# Nanobody mutants against a bacterial L-rhamnose mutarotase

The target was a bacterial L-rhamnose mutarotase, an enzyme that interconverts the α and β forms of L-rhamnose.

Target sequence: MLRKAFVMQVYPDCHETYQQRHSPVWPELEQTLKAHGAHHYSIYLDEQRSLLFACVEIESEERWEAIAQTEICQRWWASMRELMPSNADNSPVSQPLKPVFYLE

Starting nanobody: QVQLQESGGGLVQPGGSLRLSCAASGSIRGIFEMGWYRQAPGKQREQVATILLDVFTDYADSVKGRFTISRDNAKNTVYLQMNSLKPEDTAVYYCNAKFNDYGGDSYDSWGQGTQVTVSS

The predicted pose of the binder on its target:
């Protein structure tokens, strides 16, 4: 298992909408994430700075990266682009974080 | 649709300090990165320092430990504190902002530049 963490941003006026769209995420997206080996995927919001802190455990980099090529992920990104800073391919602008500690 | 205005350039002796400012106006909601680039005569423009998502900084190796990028609480102004200046830091310094429009496309906006000259 590999552990990834990264930071994204949600627009200040979109906090509630962002949370509502993850309560729940689309069932097909959830199944696609699980089928590609994603586990323990969590996202936390710093409301004061409008930052999103995400953590996920993945089975492999290749399977994780393959999610981006799926139609469901591309549709999800397109639906979310109005809520958050996004790249040209609609993926969220993000910053990977360096792991410094983990306790099982 | 983002306008950038630089200030703070000038002439300084080696070892001196300057502080550049860049104020952003217009459609600032979609800005996700701001930074400073520089171009010396006859050279390509190069990244100096950037701040992503208002918190994550990146620096060119040639300026690490000497330059510091920061922003104020309003998120509309970015600063570059330049210490221990060297003649090779002489350049026009440009402010840059990367932003999304409502269509989700990513764009750059550039300031007009401010001259920094380091000479004895």
């Amino acid at each position: 298992m590999l552990r990834k963490a990264f930071v994204m941003q949600v627009y200040p006026d979109c906090h509630e909408t962002y949370q509502q769209r993850h309560s729940p995420v689309w069932p097909e997206l959830e199944q696609t994430l699980k089928a590609h080996g994603a586990h323990h995927y969590s996202i936390y919001l710093d409301e004061q700075r409008s930052l999103l802190f995400a953590c996920v455990e993945i089975e492999s980099e290749e399977r994780w990266e393959a999610i981006a090529q799926t139609e469901i992920c591309q549709r999800w990104w397109a639906s979310m682009r109005e809520l958050m800073p996004s790249n040209a391919d609609n993926s969220p602008v993000s910053q990977p974080l360096k792991p410094v500690f983990y306790l099982e | 649709q983002v306008q950038l205005q630089e200030s703070g350039g000038g002439l300084v002796q080696p070892g001196g300090s300057l502080r550049l400012s860049c104020a952003a106006s217009g459609s600032i909601r979609g800005i996700f990165e701001m930074g400073w680039y520089r171009q010396a005569p006859g050279k390509q423009r190069e990244q100096v320092a950037t701040i992503l998502l208002d918190v994550f900084t990146d620096y060119a190796d040639s300026v690490k430990g000497r330059f510091t990028i920061s922003r104020d609480n309003a998120k509309n102004t970015v600063y570059l504190q330049m210490n221990s200046l060297k003649p090779e830091d002489t350049a026009v310094y440009y402010c840059n902002a990367k932003f999304n429009d409502y269509g989700g496309d990513s764009y750059d906006s550039w300031g007009q530049g401010t001259q920094v000259t380091v000479s004895s």

The site comprised target strand residues V7, M8, Q9 and L51, helix residues R81 and E82, and loop residues around Y11–C14, P85–A88 and V93–L97. Numbering ran sequentially along each chain and followed no antibody scheme. All structures and binding outcomes were computed; none was measured. Mutations were made in the nanobody, and each mutant was compared with the working design, the best obtained up to that point.

## 1. F56V, D105E, Y107I

F56 in CDR2 lay against target V7, Q95 and L97. In CDR3, D105 grazed target R81 and Y107 had no regular contact. The mutant was predicted to bind far worse, and no reliable binding mode emerged. Valine may have been too small to cover the largely hydrophobic patch under F56, although the other mutations could have contributed.

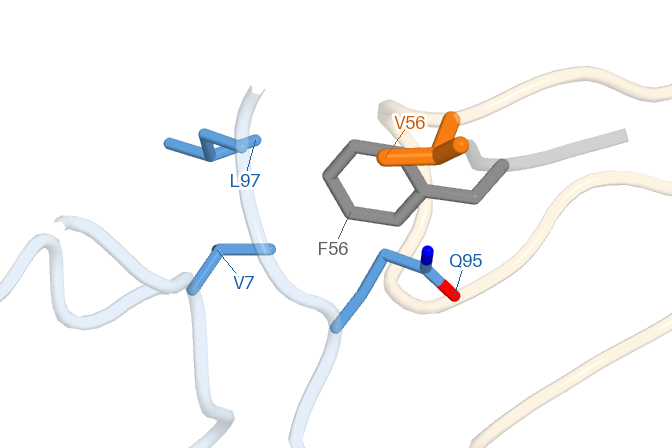
F56V beside target V7, Q95 and L97, with the old side chain in gray, the new one in orange and target residues in blue. These views use one predicted model apiece and draw its polar contacts as dashes; some don't hold up in repeat predictions, and the text doesn't count them.

## 2. R29H, F56T, S106L

R29 in CDR1 rested on target Y11 and formed a salt bridge with D13, F56 covered the V7/L97 patch, and S106 in CDR3 hydrogen-bonded to the target's S86 backbone. The calculation strongly disfavored the combination, leaving its placement uncertain. A mostly neutral histidine, a small threonine and a leucine with no hydroxyl could each have cost an interaction.

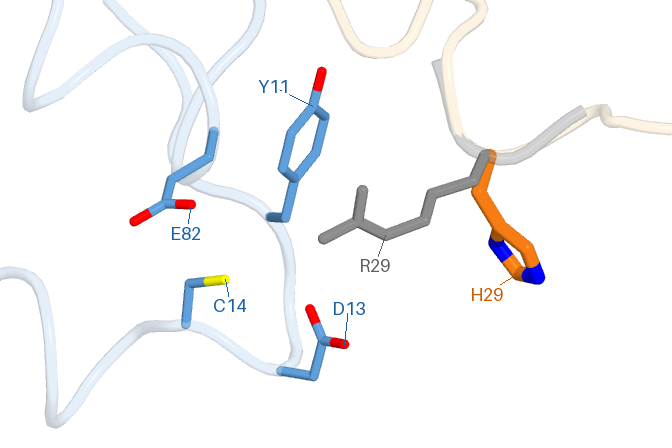
R29H, overlaid on the working design's pose, near target Y11 and D13.

## 3. F56Y, N100Q

F56 contacted target V7, Q95 and L97, while N100 in CDR3 lay against target S86 and hydrogen-bonded to its backbone. These mutations were expected to reduce affinity sharply, and the complex could not be modelled with confidence. Both were conservative, suggesting little tolerance for either an added hydroxyl at 56 or a longer amide at 100.

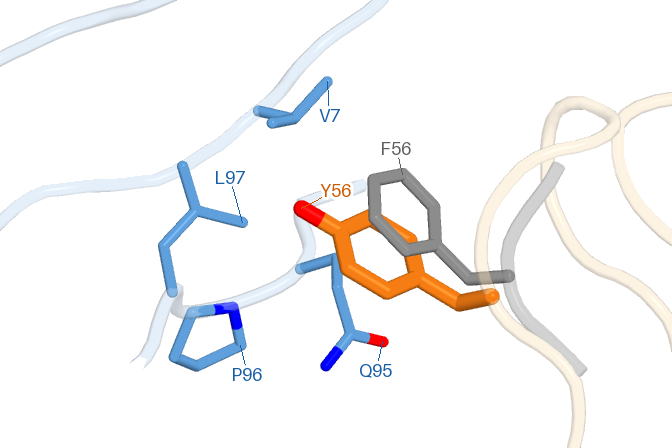
F56Y, overlaid on the working design's pose, near target V7, Q95 and L97.

## 4. G30F, F56L

G30 in CDR1 only brushed target Y11, and F56 sat on the V7/L97 patch. The pair was predicted to destabilize the complex severely, with no dependable docking. Leucine kept the hydrophobicity of F56 but not its flat ring, so shape may have mattered; added bulk at 30 was another possible cause.

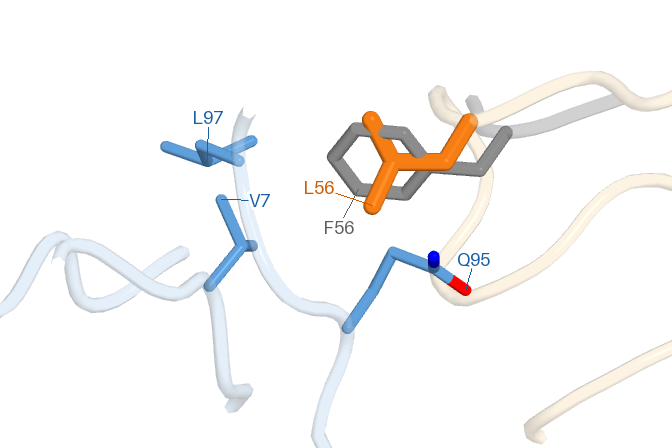
F56L beside target V7, Q95 and L97.

## 5. Y102K, S106Q

Y102 in CDR3 had no persistent target contact, and S106 hydrogen-bonded to the target's S86 backbone. The mutant was predicted to bind better and became the working design. K102 remained free of steady contacts, whereas Q106 lay against target N87 and hydrogen-bonded to the A88 backbone. Glutamine's longer reach along this loop plausibly helped, though its effect was not separated from that of Y102K.

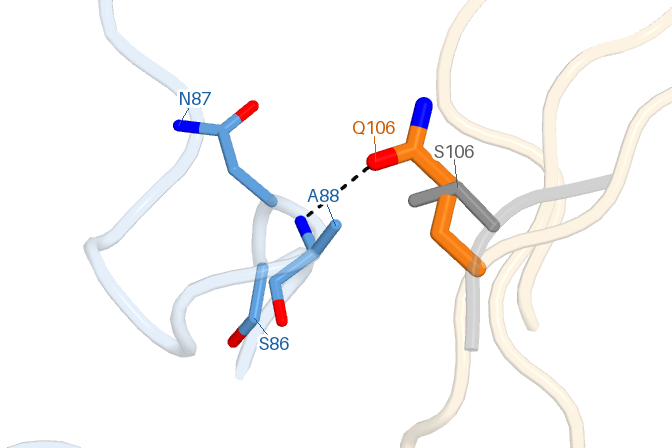
S106Q beside target S86, N87 and A88.

## 6. G103R, Y107G

G103 in CDR3 made a backbone hydrogen bond to target R81, and Y107 had no regular partner. The calculation strongly disfavored this mutant. R103 kept the backbone bond and G107 made no steady contact, but the working design's salt bridge from D105 to target R81 and its bond from Q106 to target A88 both disappeared. These indirect losses suggested that CDR3 had shifted.

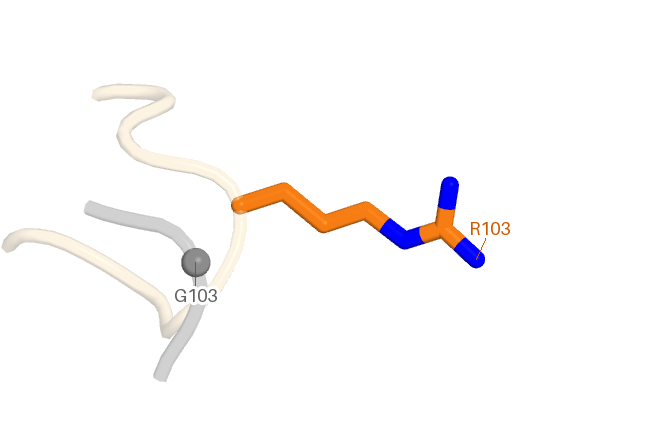
G103R, with no target residue close enough to be drawn.

## 7. F32Y, L53M, D105S

F32 in CDR1 rested on target P85 and V93, L53 in CDR2 contacted target M8, Q9 and V93, and D105 paired with target R81. Together the mutations were expected to enhance affinity, and all were carried forward. Y32 kept the same partners, while M53 added target V7, L51 and S94 to those of leucine. The long, flexible methionine probably filled this surface more fully, perhaps outweighing the loss of both the salt bridge at 105 and the bond from Q106 to target A88.

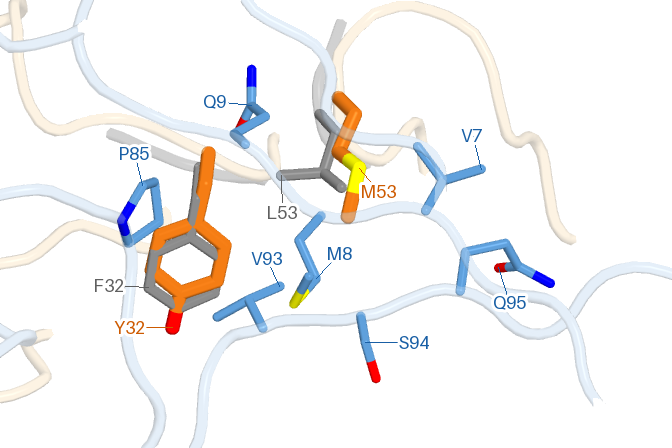
L53M and F32Y beside target V7, M8, Q9, P85, V93 and S94.

## 8. Y32Q, G104E

Y32 lay on target P85 and V93, and G104 in CDR3 was in marginal contact with target R81. Predicted binding was much worse, and no credible pose was obtained. Glutamine may have been a poor substitute for a ring on these nonpolar residues. Any attraction between E104 and target R81 evidently did not rescue the mutant.

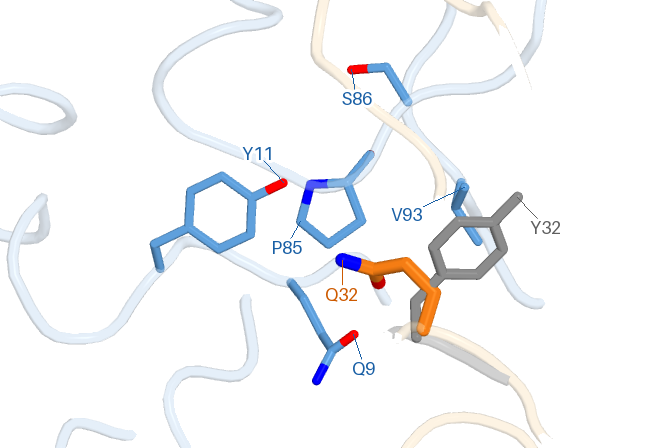
Y32Q, overlaid on the working design's pose, near target P85 and V93.

## 9. Y32F, N100R, G103A

Y32 covered target P85 and V93, N100 hydrogen-bonded to the target's S86 backbone, and the G103 backbone bonded to target R81. This set was predicted to destabilize the complex greatly and gave no trustworthy arrangement. Because phenylalanine had already been accommodated at 32, the likelier causes were the long, charged arginine at 100 or the loss of glycine's flexibility at 103.

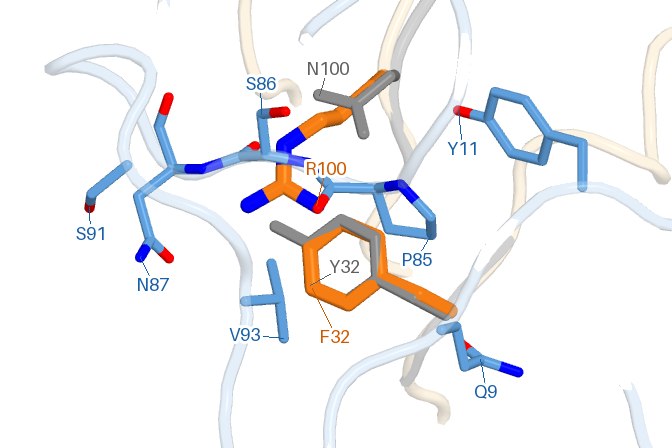
N100R and Y32F, overlaid on the working design's pose, near target Y11, P85, S86 and V93.

## 10. R29N, G30S, G103N

R29 engaged target Y11 and D13, G30 skimmed Y11, and G103 bonded through its backbone to target R81. A large reduction in affinity was expected, and the nanobody's position was unresolved. Asparagine could not have formed the salt bridge with D13, and replacing the glycines may also have constrained CDR1 and CDR3.

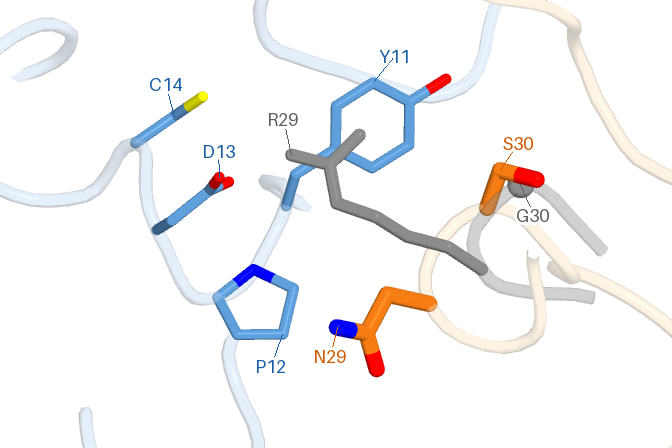
R29N and G30S beside target Y11 and D13.

## 11. R29K, G30Y, Q106F

R29 contacted target Y11 and D13, with G30 at the edge of Y11, while Q106 now touched target S86 and A88 only lightly. The mutant was heavily disfavored by the calculation. Y30 settled against Y11, but K29 merely grazed D13, F106 scarcely reached S86, and the bond from G103 to target R81 was lost. Positive charge alone appeared insufficient at 29, where arginine's flat guanidinium group could suit both an aromatic ring and a carboxylate.

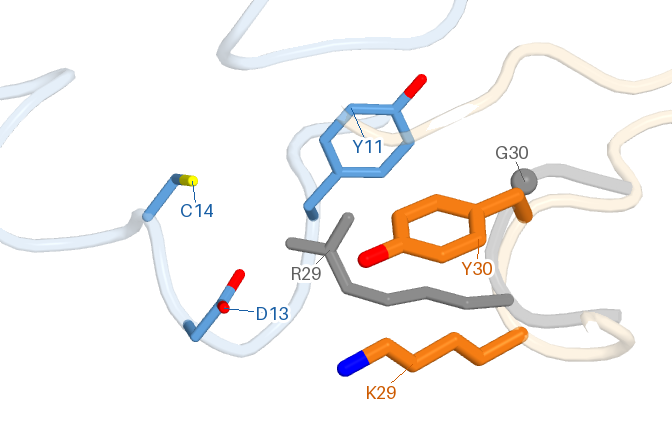
R29K and G30Y beside target Y11 and D13.

## 12. Y32F, L52I, G103T

Y32 lay against target P85 and V93, L52 in CDR2 brushed target V93, S94 and Q95, and G103 hydrogen-bonded to target R81. The mutant was predicted to bind far worse. F32 preserved the ring contacts, but I52 retained only a glancing contact with Q95, and T103 lost the bond to R81. Threonine's branched side chain may have disfavored the backbone shape that glycine allowed, though L52I could have shared responsibility.

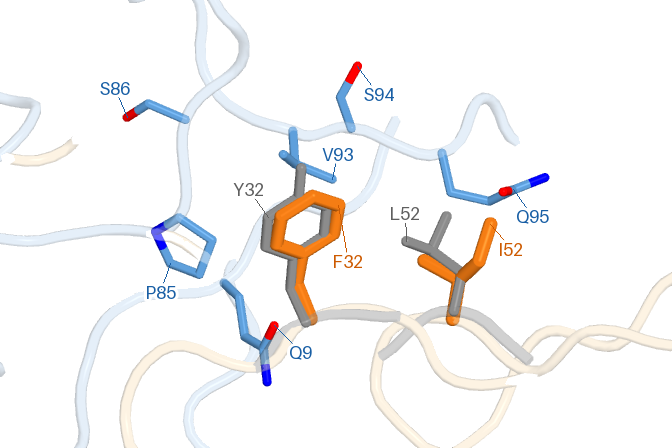
Y32F and L52I beside target P85, V93, S94 and Q95.

## 13. Y32L, G104W

Y32 sat on target P85 and V93, and G104 lay at the fringe of target R81. These substitutions were expected to reduce affinity greatly, and no convincing complex formed in the model. Leucine may not have matched a ring's fit against proline, or tryptophan may have crowded CDR3.

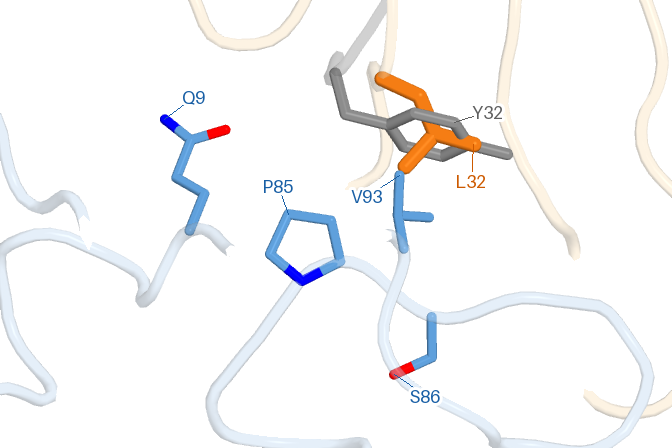
Y32L beside target P85 and V93.

## 14. Y32A, F56Y

Y32 covered target P85 and V93, and F56 covered target V7, Q95 and L97. Severe destabilization was predicted, without a well-defined binding mode. Alanine removed most of the nonpolar surface at 32. F56Y had also been present in mutant 3, consistent with, but not proof of, a poorly accommodated hydroxyl.

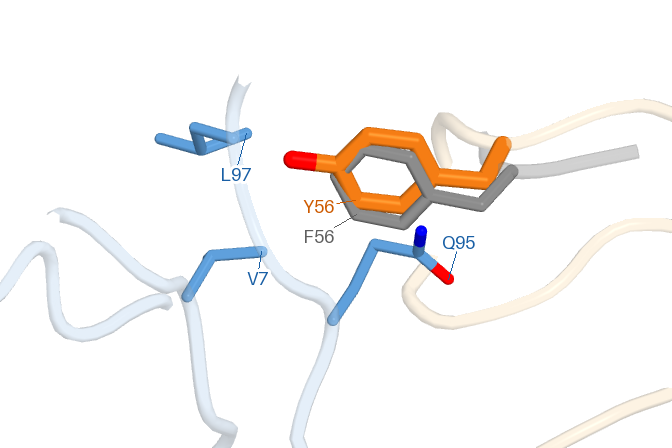
F56Y beside target V7, Q95 and L97.

## 15. Y32R, G104Y

Y32 contacted target P85 and V93, while G104 only skirted target R81. The calculation strongly disfavored the pair and could not place the nanobody reliably. A charge on that nonpolar surface was probably costly, but, as in mutants 8 and 13, its effect could not be separated from the loss of G104.

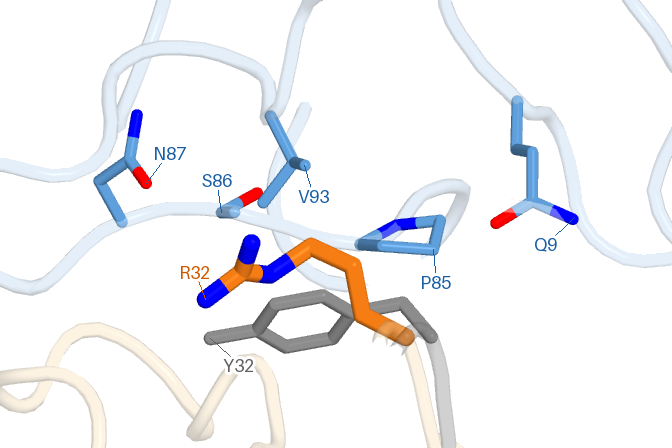
Y32R, overlaid on the working design's pose, near target P85 and V93.

## 16. Y32F, Q106M

Y32 rested on target P85 and V93, and Q106 had only light contact with target S86 and A88. The mutations were predicted to stabilize the complex, making this the working design. F32 kept the same partners, and M106 packed against target N87 and A88. Elsewhere, L52 closed onto target Q95 and N100 gained a hydrogen bond to target Y11. With glutamine's hydrogen bond already gone, a similarly long but nonpolar side chain may have fitted better, although Y32F could also have helped.

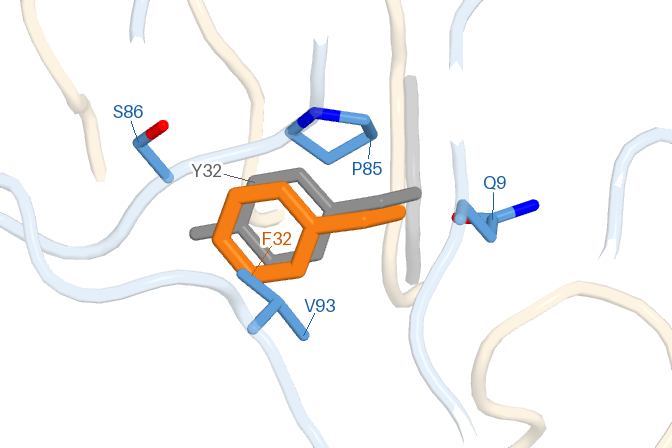
Y32F beside target P85 and V93.

## 17. M53L, Y107G

M53 contacted target V7, M8, Q9, L51, V93 and S94, whereas Y107 had no steady partner. The mutant was predicted to bind much worse. It adopted a different pose, in which L53 retained only V7 and G107 remained without a partner. Leucine had supported the starting interface, so reversion alone seemed an incomplete explanation. Y107G, also present in mutant 6, may have loosened CDR3.

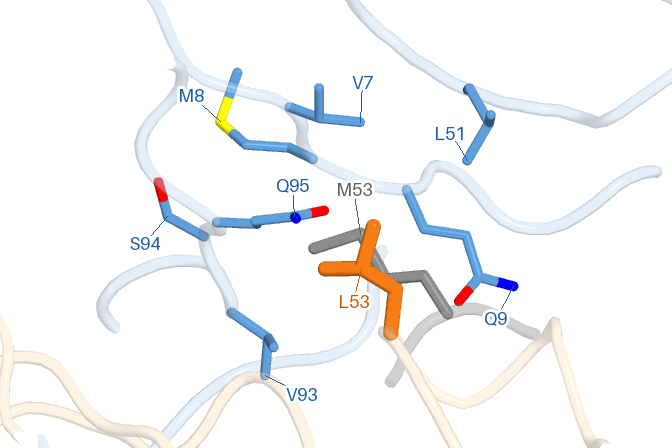
M53L beside target V7, M8, Q9, L51, V93 and S94.

## 18. M53T, G104Q, S105Y

M53 spanned the target surface from V7–Q9 to V93 and S94. G104 now made a backbone hydrogen bond to target R81, which S105 touched lightly. A steep fall in affinity was expected, and the docking was uncertain. Threonine was probably too short and polar to replace methionine, and the larger CDR3 residues may have disturbed the approach to R81.

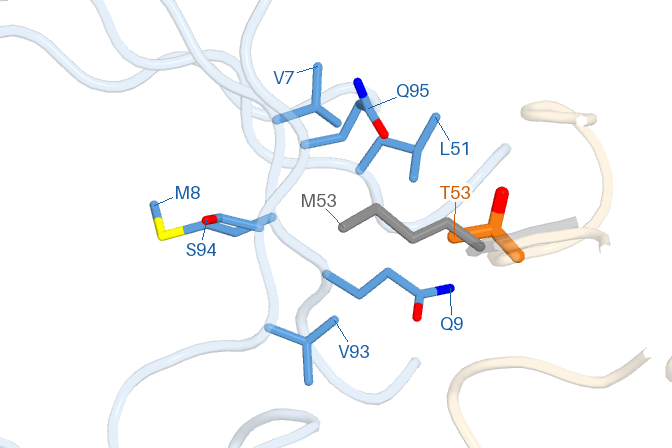
M53T, overlaid on the working design's pose, near target V7, M8, Q9, L51, V93 and S94.

## Final design and requirements of the site

Mutant 16 was the best overall. It differed from the start by L53M, Y102K, D105S and S106M, had a confidently modelled interface, and was predicted to bind far better than the starting nanobody.

Final sequence: QVQLQESGGGLVQPGGSLRLSCAASGSIRGIFEMGWYRQAPGKQREQVATILMDVFTDYADSVKGRFTISRDNAKNTVYLQMNSLKPEDTAVYYCNAKFNDKGGSMYDSWGQGTQVTVSS

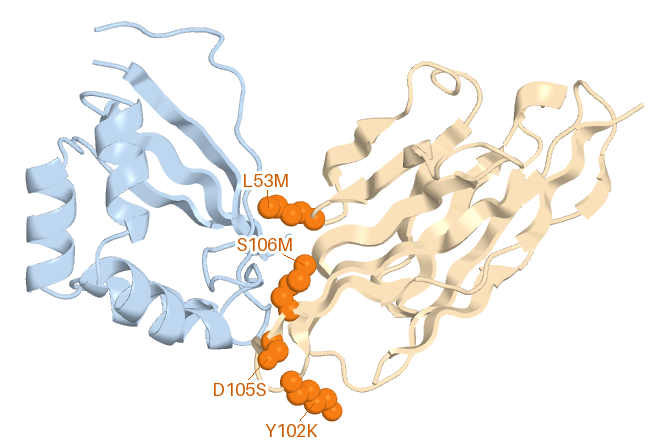
The final complex, with the target in pale blue, the nanobody in pale orange and side chains that differ from the start as orange spheres.

Because mutations were always combined, preferences at single positions remained inferences. The predictions favored a hydrophobic center on the nanobody: methionine at 53 across target V7–Q9, L51, V93 and S94, phenylalanine at 56 on V7, Q95 and L97, and phenylalanine or tyrosine at 32 on P85 and V93. L52 added packing against target Q95.

Around this center, they favored arginine at 29 for target Y11 and D13, asparagine at 100 for Y11 and the S86 backbone, and glycines at 103 and 104 presenting their backbones to R81. At 106, a long, unbranched side chain, methionine in the best design, suited target N87 and A88. The salt bridge from nanobody position 105 was dispensable.

The calculations argued against non-aromatic residues at 32, shortening M53, and replacing R29, F56, N100 or the glycines at 30, 103 and 104. Every mutant lacking Y107 was also disfavored, so having no target contact did not make a residue safe to change.